Designing a minibinder against an AlpA family phage regulatory protein

The surface that the binder covered on this target, an AlpA family phage regulatory protein from Eubacteriales, consisted mostly of short strands and loops. It offered a lysine and a valine near the amino terminus, and a longer stretch bearing tryptophan, methionine and proline. The 81-residue minibinder lay against it with its second and third helices.

Target sequence: MEYPKKVMNKKELLDMGFTRSYLDRAISVPGQTFAWRMNPANKSSPVMFDTQKFDQWRLREIAVAERARNQRQVVM

Starting binder: SLERELERRLSEYLSRDFRETSARALASFLEAAREGGADSPDARDLFKAIQEFWEYFLRENGVPELFRGYNERLQRVRNAQ

Here is the predicted structure of the unmutated complex.
């Protein structure tokens, strides 16, 4: 998926069609390095995304989900 | 002195998270600048994002006057690329 900027905020990603619940879940993944708060001490501060790293994570998540679905469909 | 007081206030707000985030963002900028040049679209986007991040952070932590020094150092890093 192509992104218009290397770094985008949550509102810009919402404008691309991502949902708030999806982005909030992604931010909450332990150990993720694609998103950061502009003030780490303030959980209400804006979040910035490195769009290349975010898309790599997103594609890995899709691939994991597809493997799990395919394994459930094949009972041998 | 005023400078020493400002540095103390900043050290109170310079968390490990802020320093680690800054280091990662700067490393990403340097990688983009190495690959495409400091004026490449990715490098420019990352440079602007670092400026916005530092300006926001310093303002929110009561030391907005320190941004000029941070920005000058960032510009020197870019100019060295």
């Amino acid at each position: 998926m192509e992104y218009p900027k290397k770094v985008m905020n949550k509102k810009e990603l919402l404008d691309m069609g991502f949902t708030r619940s999806y982005l909030d879940r992604a931010i909450s993944v332990p150990g993720q390095t694609f998103a950061w708060r502009m003030n780490p001490a303030n959980k209400s501060s804006p979040v910035m995304f490195d769009t290349q790293k975010f898309d790599q994570w997103r594609l890995r998540e899709i691939a994991v989900a597809e493997r799990a679905r395919n394994q459930r469909q094949v009972v041998m | 002195s005023l400078e020493r007081e400002l540095e103390r206030r900043l050290s109170e707000y310079l968390s490990r998270d802020f320093r680690e985030t800054s280091a990662r963002a700067l490393a990403s900028f340097l990688e983009a600048a190495r690959e495409g040049g400091a004026d490449s679209p990715d490098a420019r986007d990352l440079f602007k994002a670092i400026q916005e991040f530092w300006e926001y952070f310093l303002r929110e932590n009561g030391v907005p006057e320190l941004f000029r020094g941070y920005n000058e150092r960032l510009q020197r890093v870019r100019n060295a690329q």

All structures, and the effect of every mutation, were inferred by computation and not measured. Each mutant was built on and compared with the template, meaning the best design up to that point.

Mutant 1. Phenylalanine was put in place of the binder's Glu52, a third-helix residue that only grazed target Met38 and Met48. Relative to the template, predicted binding deteriorated sharply. No reliable bound structure emerged, so the cause was uncertain; a bulky ring may have fitted poorly at this edge of the interface.

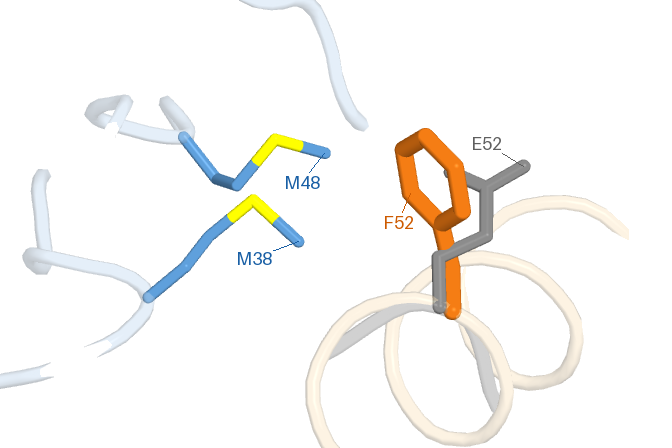
Phenylalanine in place of Glu52, laid onto the template's pose near target Met38 and Met48, with the old side chain gray, the new one orange and target residues blue. Dashes in these pictures mark polar contacts in a single prediction; a bond that most other predictions lack is treated as absent in the text.

Mutant 2. Glutamine went in place of Tyr56, which lay in the third helix against target Met38, Ser45 and Pro46. With this mutation, the binder was expected to bind much less tightly. The complex could not be modelled with confidence. A flexible amide was probably a poor substitute for a broad ring resting on methionine and proline.

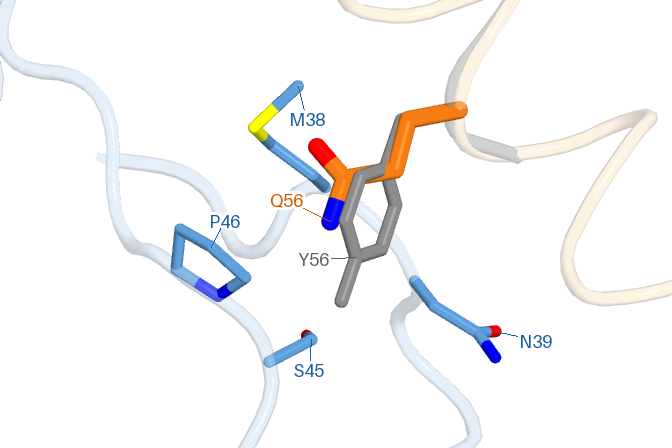
Glutamine in place of Tyr56, laid onto the template's pose near target Met38, Asn39, Ser45 and Pro46.

Mutant 3. Isoleucine was tried in place of Leu46, a third-helix residue touching target Lys6 and Val7. If it was introduced, the prediction ran, binding would weaken, and the binder's placement became uncertain. The two side chains are isomers, which pointed to shape: isoleucine branches at the beta carbon, close to the backbone, and is less comfortable in a helix.

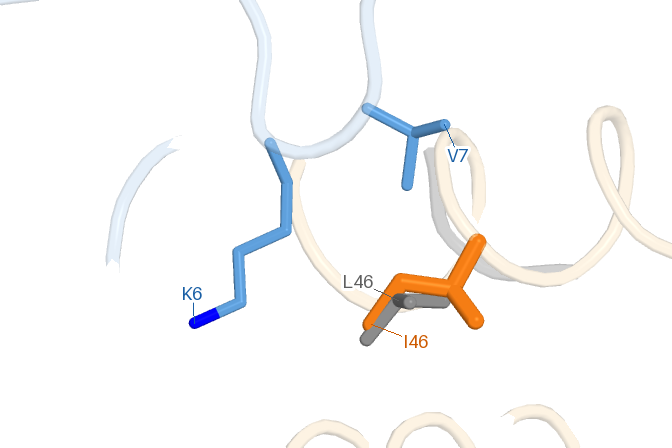
Isoleucine in place of Leu46, with target Lys6 and Val7.

Mutant 4. Threonine was put in place of the same Leu46, beside target Lys6 and Val7. The predicted effect was much weaker binding, again without a dependable structure. Threonine is also beta-branched and favors helices still less, which may explain the larger loss.

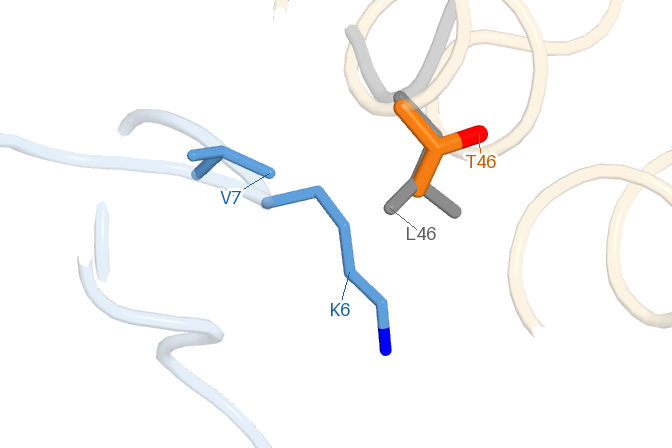
Threonine in place of Leu46, laid onto the template's pose near target Lys6 and Val7.

Mutant 5. This mutant carried isoleucine in place of Asp42 and leucine in place of Asp45. Both third-helix aspartates lay against target Lys6, and Asp45 also hydrogen-bonded to its backbone. The binder bearing the pair fell far short of the template in the prediction and had no convincing pose. Losing the hydrogen bond and the negative charges beside a lysine was a plausible cause, though neither mutation could be blamed individually.

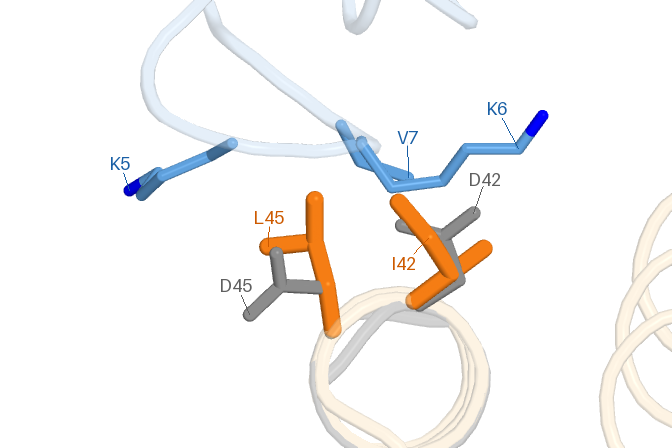
Isoleucine in place of Asp42 and leucine in place of Asp45, laid onto the template's pose near target Lys5, Lys6 and Val7.

Mutant 6. Isoleucine went in place of Thr21, which rested on target Trp36 from the second helix, and glutamine in place of Glu52, at the fringe of target Met38 and Met48. Relative to the template, computed binding improved, and this mutant became the new template. Each new residue kept its predecessor's contacts. Isoleucine plausibly gave the tryptophan ring a more hydrophobic partner, but this comparison could not divide the credit.

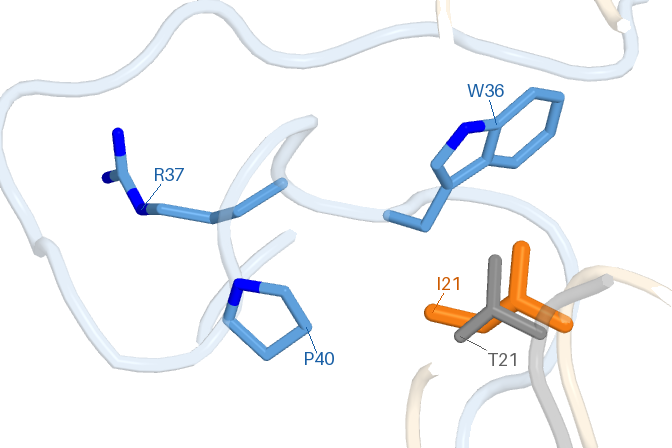
Isoleucine in place of Thr21, with target Trp36, Arg37 and Pro40.

Mutant 7. Tyrosine was put in place of Asp17, a second-helix residue lying against target Pro40. With this mutation, the binder was expected to bind far less tightly, and it was not kept. Aromatic rings often sit well on proline, but there was no trustworthy structure to show what had happened here.

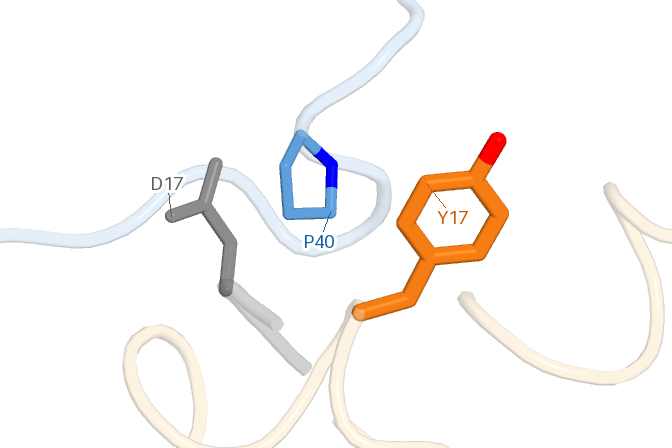
Tyrosine in place of Asp17, laid onto the template's pose near target Pro40.

Mutant 8. Glutamine was again tried in place of Tyr56, which now touched target Asn39 as well as Met38, Ser45 and Pro46. The prediction was that introducing it would greatly weaken binding, and no clear binding mode appeared. The same result on two templates strengthened the case that the ring mattered.

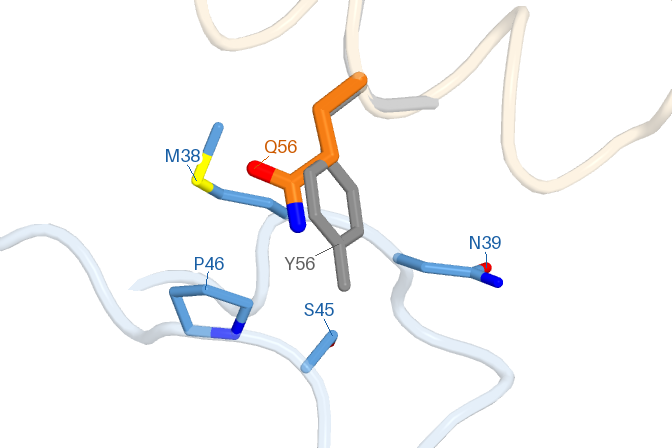
Glutamine in place of Tyr56, laid onto the updated template's pose near target Met38, Asn39, Ser45 and Pro46.

Mutant 9. Threonine returned in place of Ile21, on target Trp36, while alanine went in place of Tyr56, on target Met38, Asn39, Ser45 and Pro46. The expected effect was far weaker binding, and the modelled complex was unreliable. Both mutations removed nonpolar surface. Losing the tyrosine might have sufficed, judging from the glutamine mutants, but alanine was not tested alone.

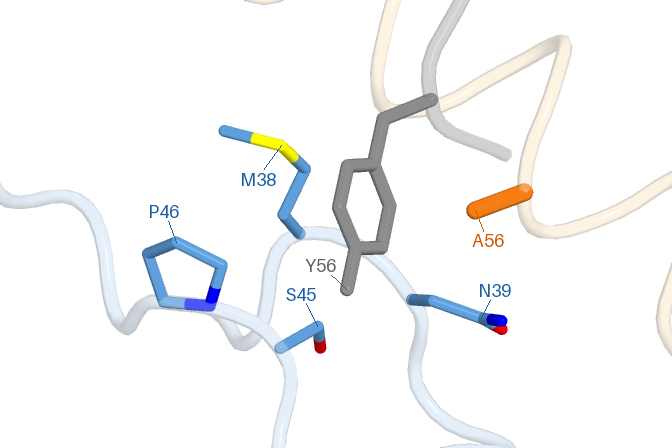
Alanine in place of Tyr56, with target Met38, Asn39, Ser45 and Pro46.

Mutant 10. Leucine was put in place of Ala25, a second-helix residue with no consistent contact with the target. The binder bearing it was predicted to outperform the template, and took over that role. Leu25 reached target Trp36, joining the binder's Ile21 and Phe53. The longer side chain apparently covered tryptophan surface that a methyl group could not reach.

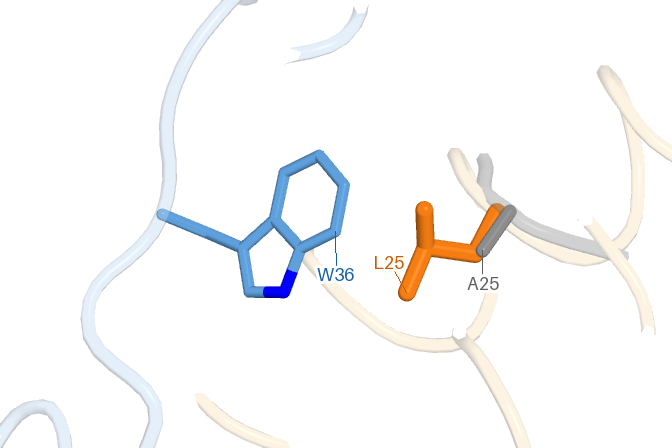
Leucine in place of Ala25, with target Trp36.

Mutant 11. Tyrosine was tried once more in place of Asp17, which still lay against target Pro40. Relative to the template, predicted binding improved greatly, and the mutation was carried forward. Tyr17 kept the proline contact and hydrogen-bonded to the backbone of target Arg37. The binder's Tyr13 and Leu14 also settled onto Pro40, and its Arg24 gained a hydrogen bond to the backbone of target Thr33. Only Leu25 distinguished this design from mutant 7, so the leucine may have steadied the second helix in a position where the tyrosine could fit.

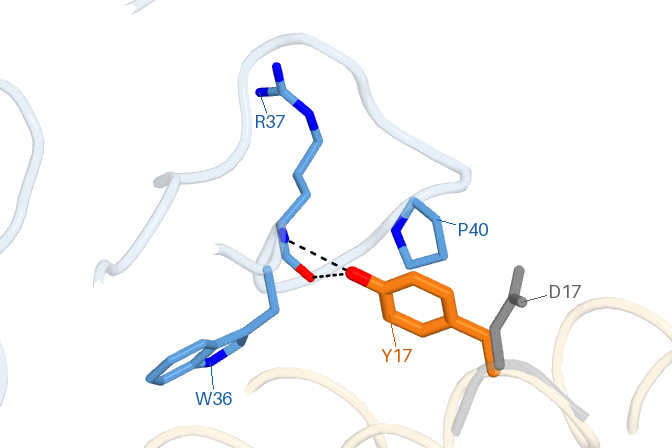
Tyrosine in place of Asp17, with target Trp36, Arg37 and Pro40.

Mutant 12. Aspartate went in place of Leu46, which by now touched only target Lys6. With this mutation, the binder was expected to bind about as tightly as before, and the template stayed. Asp46 formed a salt bridge with Lys6 but also approached the like charge of target Asp50. Hydrogen bonds appeared from binder Ser28 to target Lys6 and from binder Asp42 to target Gln52. Gains and repulsion may have cancelled. Like leucine, aspartate lacks a beta branch, so shape seemed more important here than hydrophobicity, although isoleucine and threonine had been tested on an earlier template.

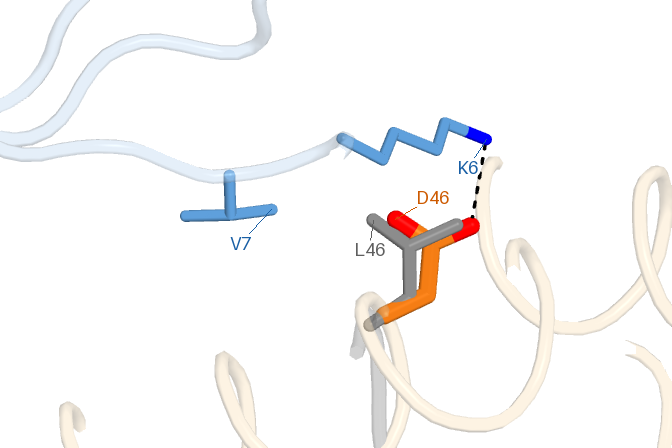
Aspartate in place of Leu46, with target Lys6 and Val7.

Mutant 13. Alanine was put in place of Asp42 and leucine in place of Asp45, the residues flanking target Lys6. If both were introduced, the prediction ran, binding would weaken severely. Ala42 scarcely reached the lysine, while Leu45 lay against it without the backbone hydrogen bond. The binder's Glu60 also lost contact with target Asn39. As in mutant 5, nonpolar groups seemed unable to replace the acidic pair.

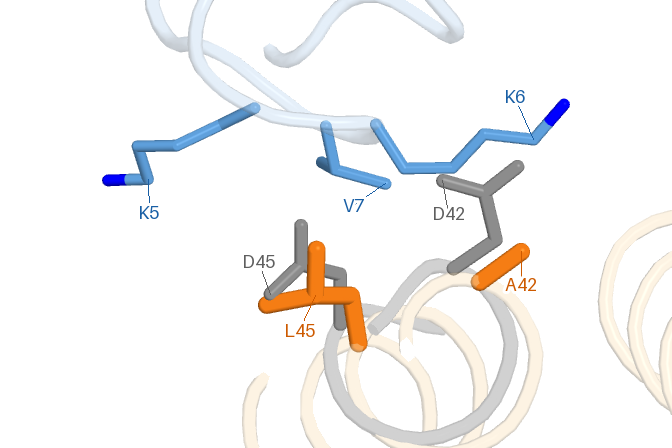
Alanine in place of Asp42 and leucine in place of Asp45, with target Lys5, Lys6 and Val7.

Mutant 14. Arginine went in place of Leu14, on target Pro40, and isoleucine in place of Ala49, on target Val7. The predicted effect was much weaker binding. Arg14 left the proline and only brushed target Ala41, while Ile49 stayed on Val7. Binder Asp42 gained a salt bridge with target Lys6, but Asp45 lost its hold on that residue, and binder Arg24 lost its packing on target Thr33 and neared the like charge of target Lys53. Crowding at Val7, the lost proline contact, or both could have shifted the binder.

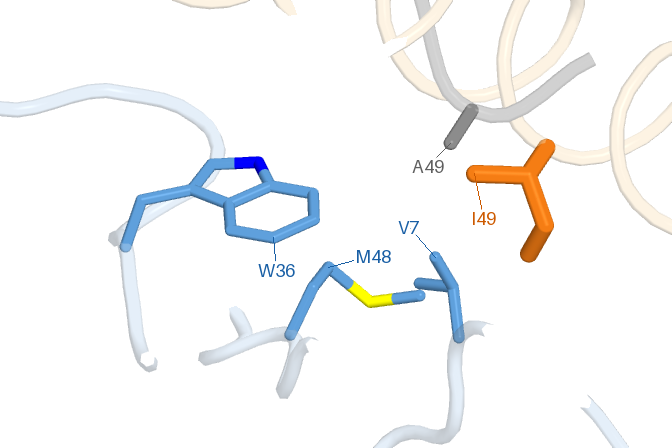
Isoleucine in place of Ala49, with target Val7, Trp36 and Met48.

Mutant 15. Glutamate was restored in place of Gln52, which lightly touched target Met38. The binder bearing it performed like the template in the prediction, and glutamine was retained. Glu52 made the same marginal contact. Charge seemed to matter little here, which suggested that Ile21 had supplied the gain in mutant 6.

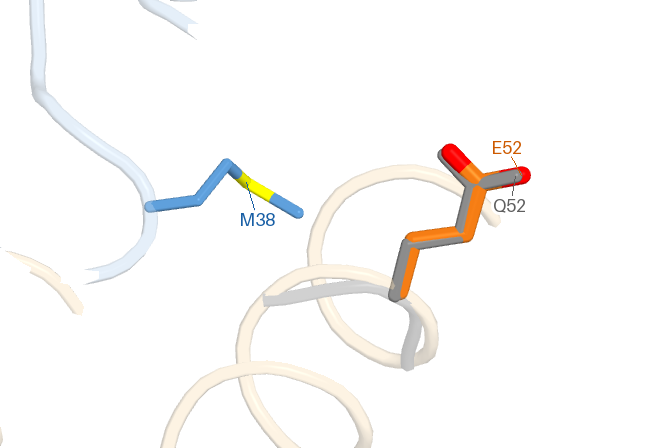
Glutamate in place of Gln52, with target Met38.

Mutant 16. Proline was put in place of Phe53, which sat in the third helix against target Trp36 and Met38. Relative to the template, computed binding deteriorated drastically, and no credible complex was obtained. Proline removed a central aromatic ring and probably disrupted the helix too; the two effects could not be separated.

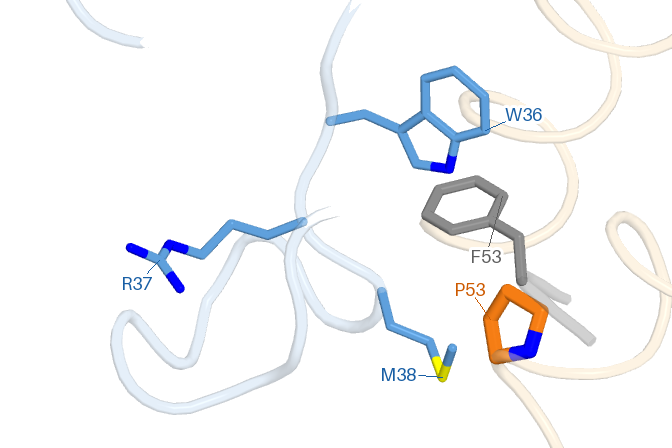
Proline in place of Phe53, with target Trp36, Arg37 and Met38.

The best design overall was mutant 11, with tyrosine in place of Asp17, isoleucine in place of Thr21, leucine in place of Ala25 and glutamine in place of Glu52. Its interface was modelled with confidence, and it was predicted to bind far better than the starting design.

Final binder: SLERELERRLSEYLSRYFREISARLLASFLEAAREGGADSPDARDLFKAIQQFWEYFLRENGVPELFRGYNERLQRVRNAQ

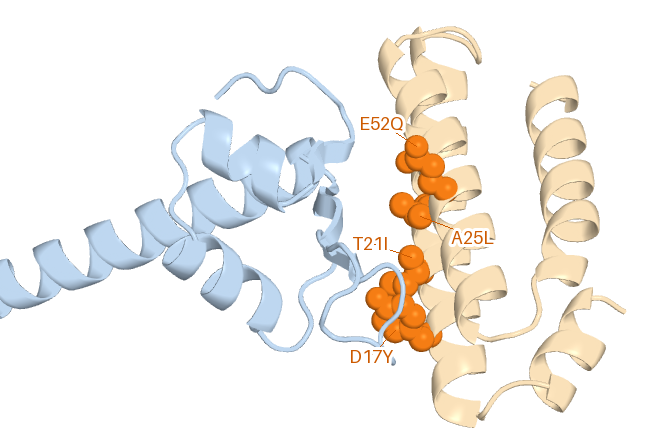
The final complex, with the target pale blue, the binder pale orange and the side chains that differ from the start shown as orange spheres.

In sum, the predictions favored hydrophobic and aromatic cover for the target's stretch from Trp36 to Pro46. Target Trp36 was best served by the binder's Ile21, Leu25 and Phe53, and target Met38 and Pro46 by the ring of Tyr56. Target Pro40 was covered by the binder's Tyr13, Leu14, Phe57 and Tyr17, the last of which helped only once Leu25 was present. Hydrogen bonds from binder Tyr17, Arg24, Asp45 and Asn61 accompanied this packing.

Around target Lys6, the predictions favored keeping the binder's Asp42 and Asp45, with leucine or aspartate at position 46. Binder position 52 accepted glutamine or glutamate. The changes to avoid in the binder were phenylalanine at 52, beta-branched residues at 46, nonpolar replacements for the aspartate pair, loss of the ring at 56, proline at 53, and arginine at 14 combined with isoleucine at 49.